Substitutions in a minibinder against a Xanthomonas HicB-like antitoxin

The target is a Xanthomonas protein containing a HicB-like antitoxin domain, and the sequence used may represent only one domain of the protein.

Target sequence: MSKKLDVNVFIYINGSIEPFLLQISEPTPSGEDDFYCVVHMPGVLKKDAKIIGIDEAQASELAVDFAKSMLGDEKIFDANGIAIKW

The site comprises a target strand (A49 to G53), the loops flanking it, and a helical stretch from A57 to L71. The binder is a 73-residue minibinder.

Starting sequence: SEVVEVDLKDAYRVLRFINENLGNEPIEIHYPARGGAGAGPVDKKGRPLVRITVAPEDADRVRRFARELAANN

Folding the sequences together gives this model.
Amino acid sequence: MSKKLDVNVFIYINGSIEPFLLQISEPTPSGEDDFYCVVHMPGVLKKDAKIIGIDEAQASELAVDFAKSMLGDEKIFDANGIAIKW
Amino acid sequence: SEVVEVDLKDAYRVLRFINENLGNEPIEIHYPARGGAGAGPVDKKGRPLVRITVAPEDADRVRRFARELAANN
């Protein structure tokens, strides 16, 4: 499956820094004339979320916004310990 | 599954509530159109709504939470 965003990052959770996966799929046509992206964040989301927009750009933007919102105030880091702004 | 409609400004708080407090995550999240491109679900005052698909057993709790958010505006 094609991925728009596919990163292994680190998150501070339960008093420790843990690796986690953040994946957002490329926009896919919906049977309803819309597009969707799937957000996959094991450890933050219990199940994948399907984010629907009216076009490819909106679906992608909404998926990124959704992922940020689910992380809330949690900080994520790269492998060098640098906070990731996204 | 059941569809719960929430005000766009409240959608992320409702989704966080679902993710943090209920055992079932939303199956599908349908956002309204942006940029004036088209019609989407709106409330009586024309404000945009987000459609969130949830498990039937969770729908009443989700609707109650969403109503409490709206009442606090």

All structures and effects on binding described here are inferred by computation, not observed in experiments. Each design is made from and compared with the template, meaning the best design so far, which is initially the starting sequence.

1. E25H alters a loop residue of the starting binder, which has no reliable pose on the target and hence no assignable contacts. The binder with E25H is predicted to be a hit comparable to the template. H25 only grazes target K47, and the substitution is not kept.

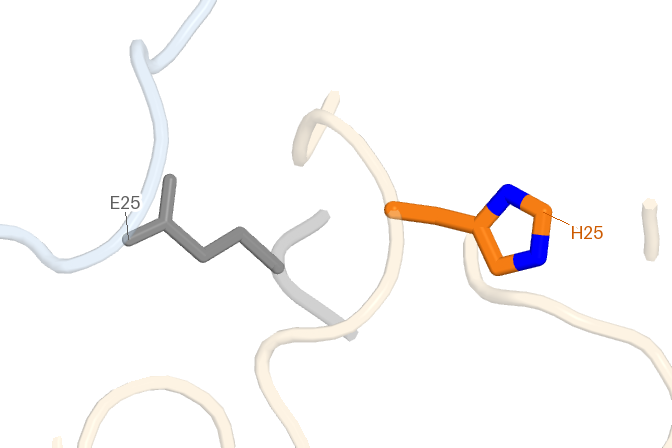
E25H, with the old binder overlaid on the new pose, the old side chain gray and the new one orange; target residues, blue in close-ups, are too distant to be drawn. Each close-up shows one of several predicted models, with close polar atoms joined by dashes; only those that persist from model to model count as bonds in the text.

2. R16W/R34T replaces two arginines, one in the first helix and one in a loop, neither with known partners. Edited in this way, the binder is expected to bind less strongly. Its placement remains uncertain, so contacts cannot explain the decline.

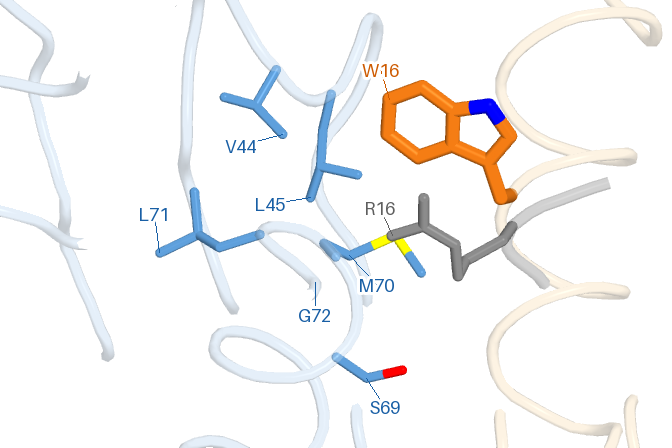
R16W with target V44, L45, S69, M70, L71 and G72.

3. P26H exchanges a loop proline, whose contacts are likewise undefined, for a more flexible residue. Predicted affinity after P26H stands below that of the template. No dependable pose emerges to suggest a reason.

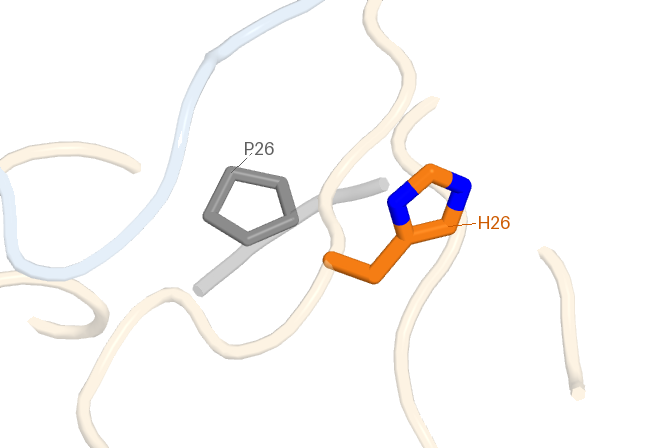
P26H, with the old binder overlaid on the new pose and no target residue near enough to draw.

4. Y12F/N19D removes a hydroxyl and introduces a negative charge in the first helix, at positions without assigned contacts. This binder is modelled as a weaker hit than the template. It has no settled pose, and the effects of the two substitutions cannot be separated.

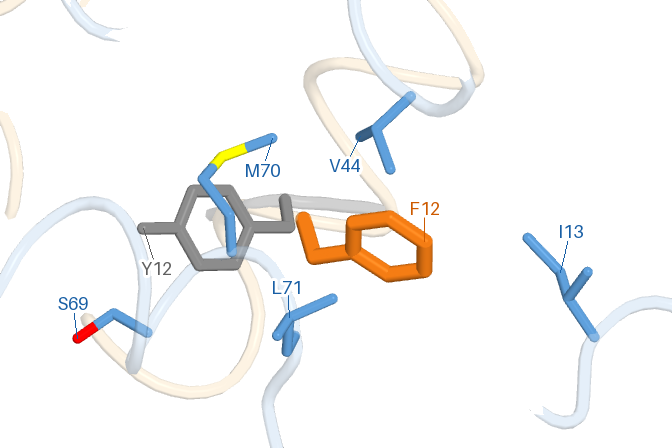
Y12F with target I13, V44, S69, M70 and L71, the old binder overlaid on the new pose.

5. N19K/Y31W adds a positive charge to the first helix and enlarges an aromatic residue in the second strand; neither original residue has defined partners. With these substitutions, the binder is predicted to bind less strongly. The complex is again unresolved, and the starting sequence remains the template.

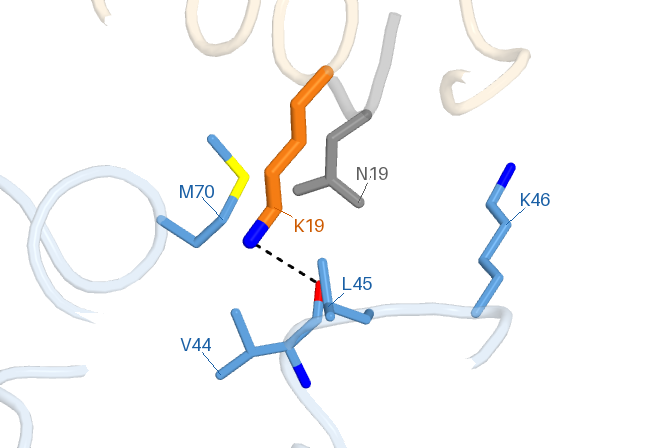
N19K with target V44, L45, K46 and M70.

6. I29A trims a branched side chain in the second strand, with no established contacts, to a methyl group. Computed affinity stands far above that of the template, and this design takes its place. The binder now adopts a defined pose in which the A29 backbone hydrogen-bonds to the backbones of target K50 and I52. Such strand pairing requires a close approach, which the bulkier isoleucine probably obstructs.

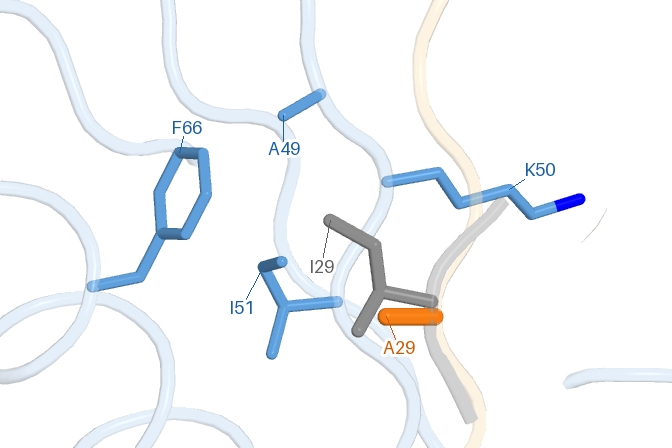
I29A with target A49, K50, I51 and F66.

7. P32N changes the loop residue just after the second strand, where proline makes a backbone hydrogen bond to target Q58. The resulting binder is a weaker predicted hit than the template. N32 holds no stable contact, and binder R34 loses its salt bridge to target E61, although binder E28 gains one to target K50. The rigid proline ring may hold this loop in a shape that suits the target helix.

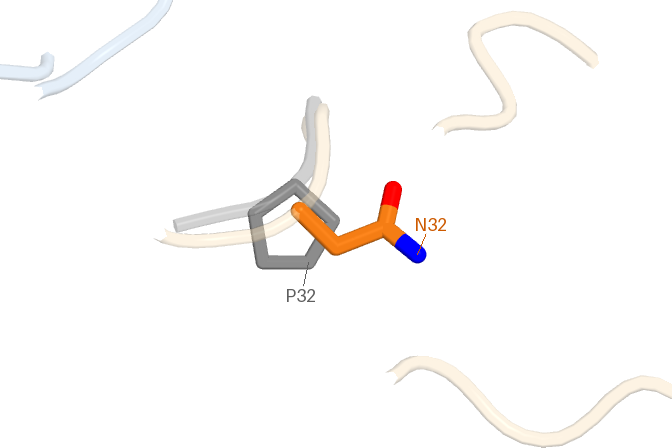
P32N, with no target residue near enough to draw.

8. A29L places a larger hydrophobic side chain on the residue that pairs with target K50 and I52. So edited, the binder is expected to bind far less strongly, and it can no longer be placed reliably. Leucine and isoleucine both leave the pose undefined, which suggests that the obstacle is side-chain volume rather than the position of the branch.

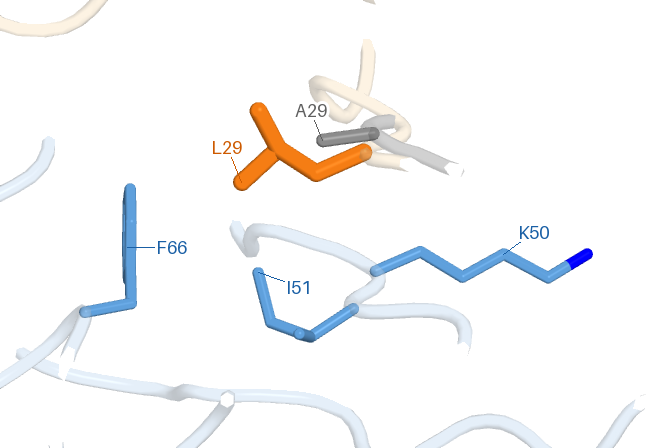
A29L with target K50, I51 and F66.

9. Y12F/Y31F removes the hydroxyls of two tyrosines. Y12 rests against target D65, F66 and S69, while Y31 lies against target I51 and L62 and shares a backbone hydrogen bond with I52. Predicted affinity stands above that of the template, and both substitutions are carried forward alongside I29A. The phenylalanines keep the same contacts. Largely nonpolar surroundings may favor rings that have no hydroxyl to strip of water, but neither substitution can be credited individually.

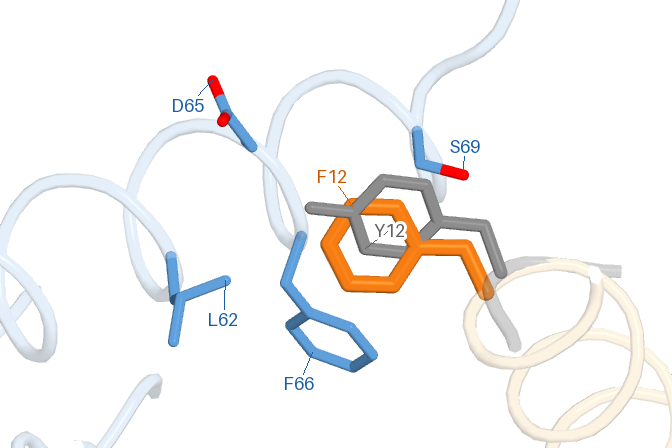
Y12F with target L62, D65, F66 and S69.

10. R34P replaces a loop arginine that leans on target Q58 and forms a salt bridge with target E61. The binder with R34P is modelled as a comparable hit, leaving the template unchanged. P34 retains the Q58 contact without the salt bridge, and binder R16 gains a hydrogen bond to target S69. The bridge may contribute little, or the new bond may offset its loss.

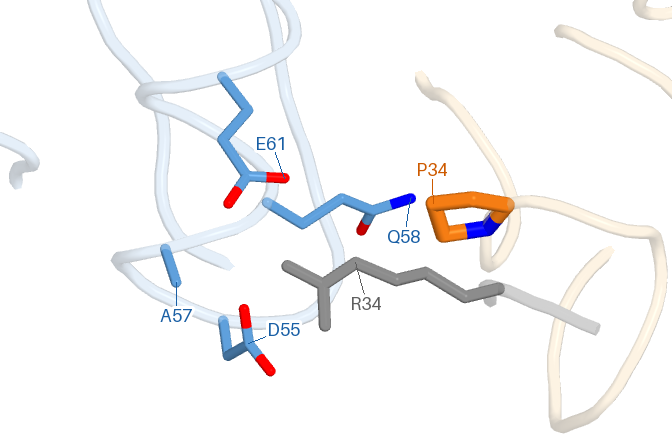
R34P with target D55, A57, Q58 and E61.

11. E25K reverses the charge of a loop residue in marginal contact with target K47. After this substitution, the binder is predicted to bind about as strongly, and the template stays. K25 also only brushes K47, while binder R16 gains a hydrogen bond to target S69. Charge at position 25 appears unimportant despite the neighboring target lysine.

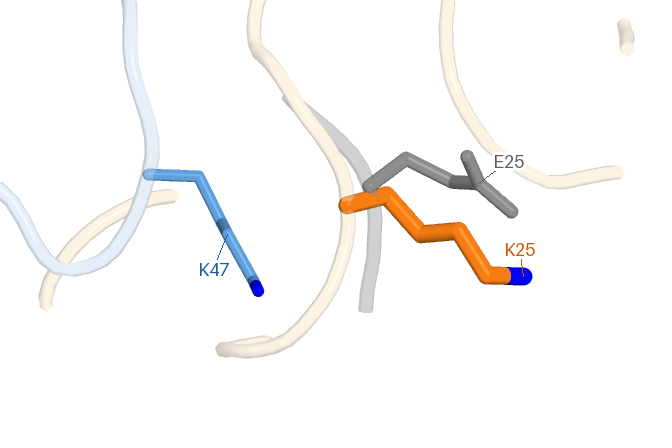
E25K with target K47.

12. H30M replaces a strand histidine that hydrogen-bonds to target D34 and sits against target I52. Computed affinity is about level with that of the template, which is retained. M30 keeps the I52 contact but lacks the hydrogen bond, suggesting that nonpolar packing is sufficient here.

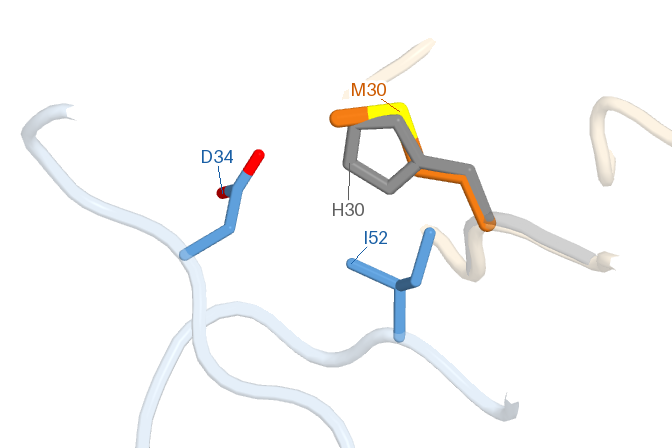
H30M with target D34 and I52.

13. G23I/A29S alters a loop glycine that lightly contacts target K46 and K47, together with the alanine paired to target K50 and I52. This binder is predicted to be a far weaker hit than the template. I23 rests against K46 and S29 preserves the backbone pairing, so the contacts do not explain the loss. A hydroxyl may be costly in the tight space at position 29, or the loop may need the flexibility of glycine; the design does not distinguish these possibilities.

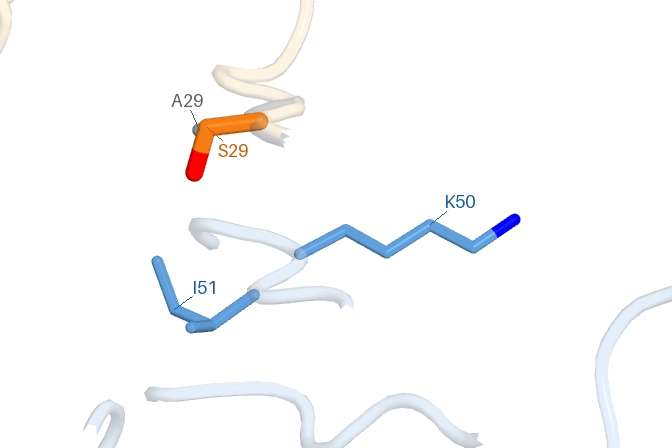
A29S with target K50 and I51.

14. N19S shortens a helix residue that hydrogen-bonds to the backbones of target V44 and K46, packs against L45 and M70, and also bonds to K46 through its own backbone. With serine here, the binder is expected to bind less strongly. S19 only skims these residues. Binder E20 also loses its bond to target K46, and binder E28 trades packing against target I52 for a salt bridge to K50, while binder R16 gains a bond to the target M70 backbone. Serine is probably too short to reach the backbone groups that the asparagine amide engages.

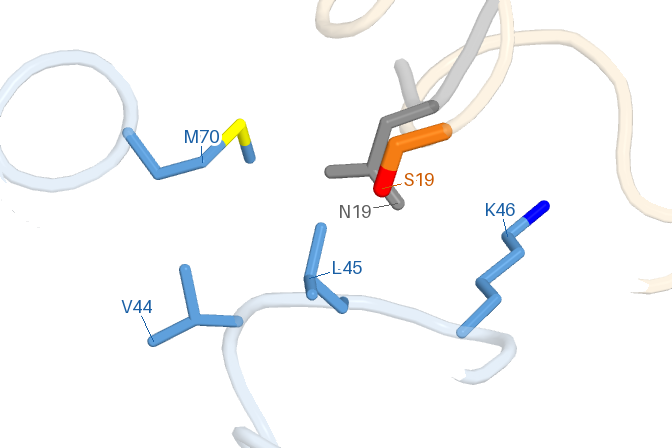
N19S with target V44, L45, K46 and M70.

15. R13A/R34K changes a helix arginine with no persistent target contact and the loop arginine that meets target Q58 and E61. Modelled affinity stands roughly level with that of the template, and neither substitution is kept. A13 has no steady partner, K34 grazes Q58 without a salt bridge, and binder A33 loses contact with target I54. As in design 10, the E61 bridge seems dispensable.

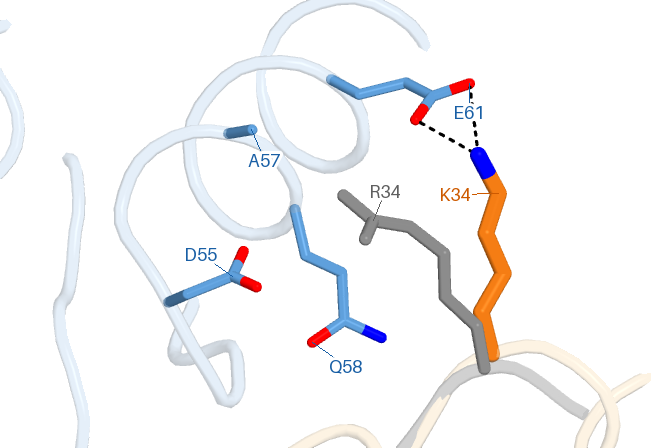
R34K with target D55, A57, Q58 and E61.

16. A37K introduces a long, charged side chain at a loop position with no lasting target contact. The binder with A37K is a comparable predicted hit, and the template is unchanged. K37 finds no regular partner either, consistent with a position outside the interface.

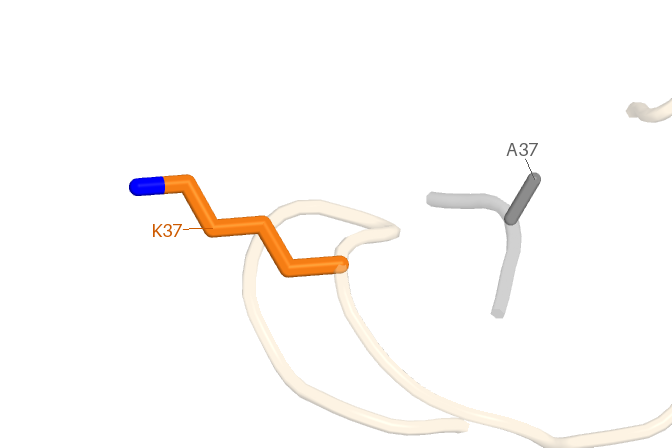
A37K, with the old binder overlaid on the new pose and no target residue near enough to draw.

17. E20Y replaces a helix glutamate whose backbone hydrogen-bonds to target K46. Thus edited, the binder is predicted to bind about as strongly, and the substitution is not adopted. Y20 lies against target M70 instead, and binder R16 loses its bond to the target S69 backbone. The added packing may roughly balance the lost hydrogen bonds.

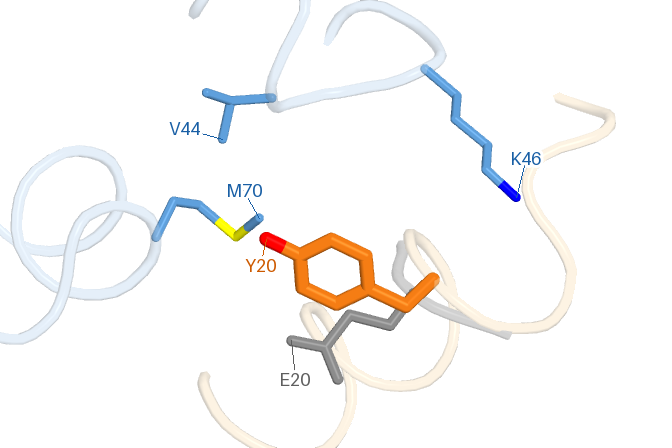
E20Y with target V44, K46 and M70.

18. A29L/P32Y enlarges both the alanine paired with target K50 and I52 and the proline bonded to target Q58. Computed affinity falls far below that of the template, and no reliable pose remains. A29L alone has a similar effect in design 8 and could account for this result; the contribution of P32Y is unknown.

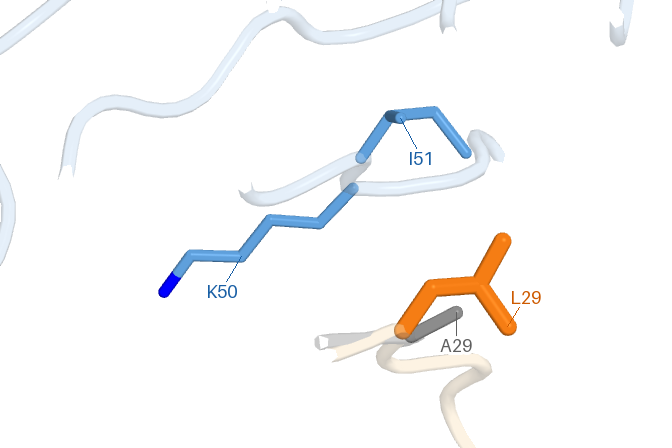
A29L with target K50 and I51.

19. E25S puts a small, neutral residue in place of the loop glutamate that brushes target K47. The binder with E25S is predicted to be a stronger hit and becomes the template. The backbones of S25 and binder G23 now hydrogen-bond to K47, and binder I27 packs against it. Backbone bonds from binder N19 to target K46 and from I27 to target D48 are lost. Since histidine and lysine bring no clear gain here, small size rather than loss of the negative charge probably lets the loop settle around K47.

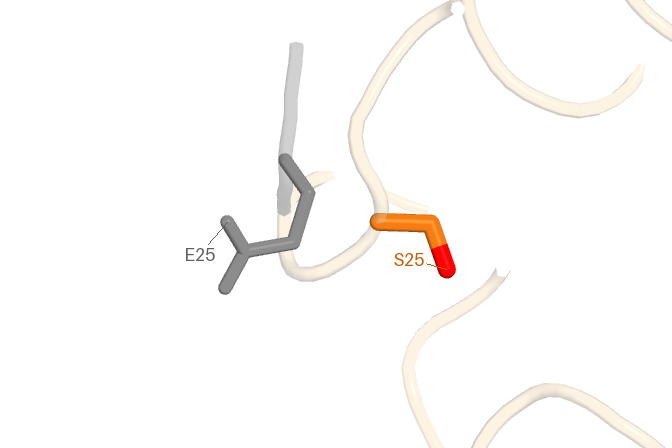
E25S, with the old binder overlaid on the new pose and no target residue near enough to draw.

The best overall is design 19, which carries Y12F/E25S/I29A/Y31F. It is predicted to bind far more strongly than the starting binder, and its interface is modelled with confidence.

Final sequence: SEVVEVDLKDAFRVLRFINENLGNSPIEAHFPARGGAGAGPVDKKGRPLVRITVAPEDADRVRRFARELAANN

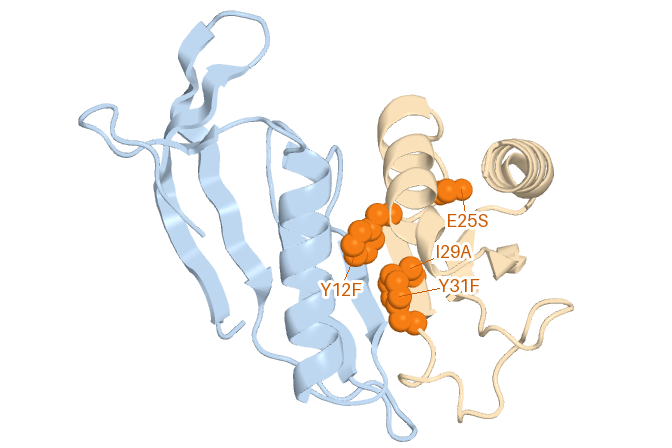
The final complex, with the target pale blue, the binder pale orange and side chains that differ from the start shown as orange spheres.

The predictions favor a binder whose second strand pairs with target K50 and I52 through the backbones of I27, A29 and F31, with a small, nonpolar alanine at position 29. Hydrophobic side chains support this pairing: binder I27 meets target K47 and A49, F31 meets I51 and L62, and F12 and L15 meet F66. Phenylalanines at positions 12 and 31 are preferred, as a pair, to tyrosines.

Around this core, the models favor asparagine at binder position 19 to reach the target V44 and K46 backbones, serine at 25 beside target K47, and proline at 32 beside target Q58. Binder R16 adds hydrogen bonds to the target S69 and M70 backbones. Binder positions 13, 20, 30, 34 and 37 tolerate the substitutions tried on a well-placed template, without predicted gain. The predictions disfavor N19S and P32N and, most strongly, the G23I/A29S combination and a bulky side chain at position 29.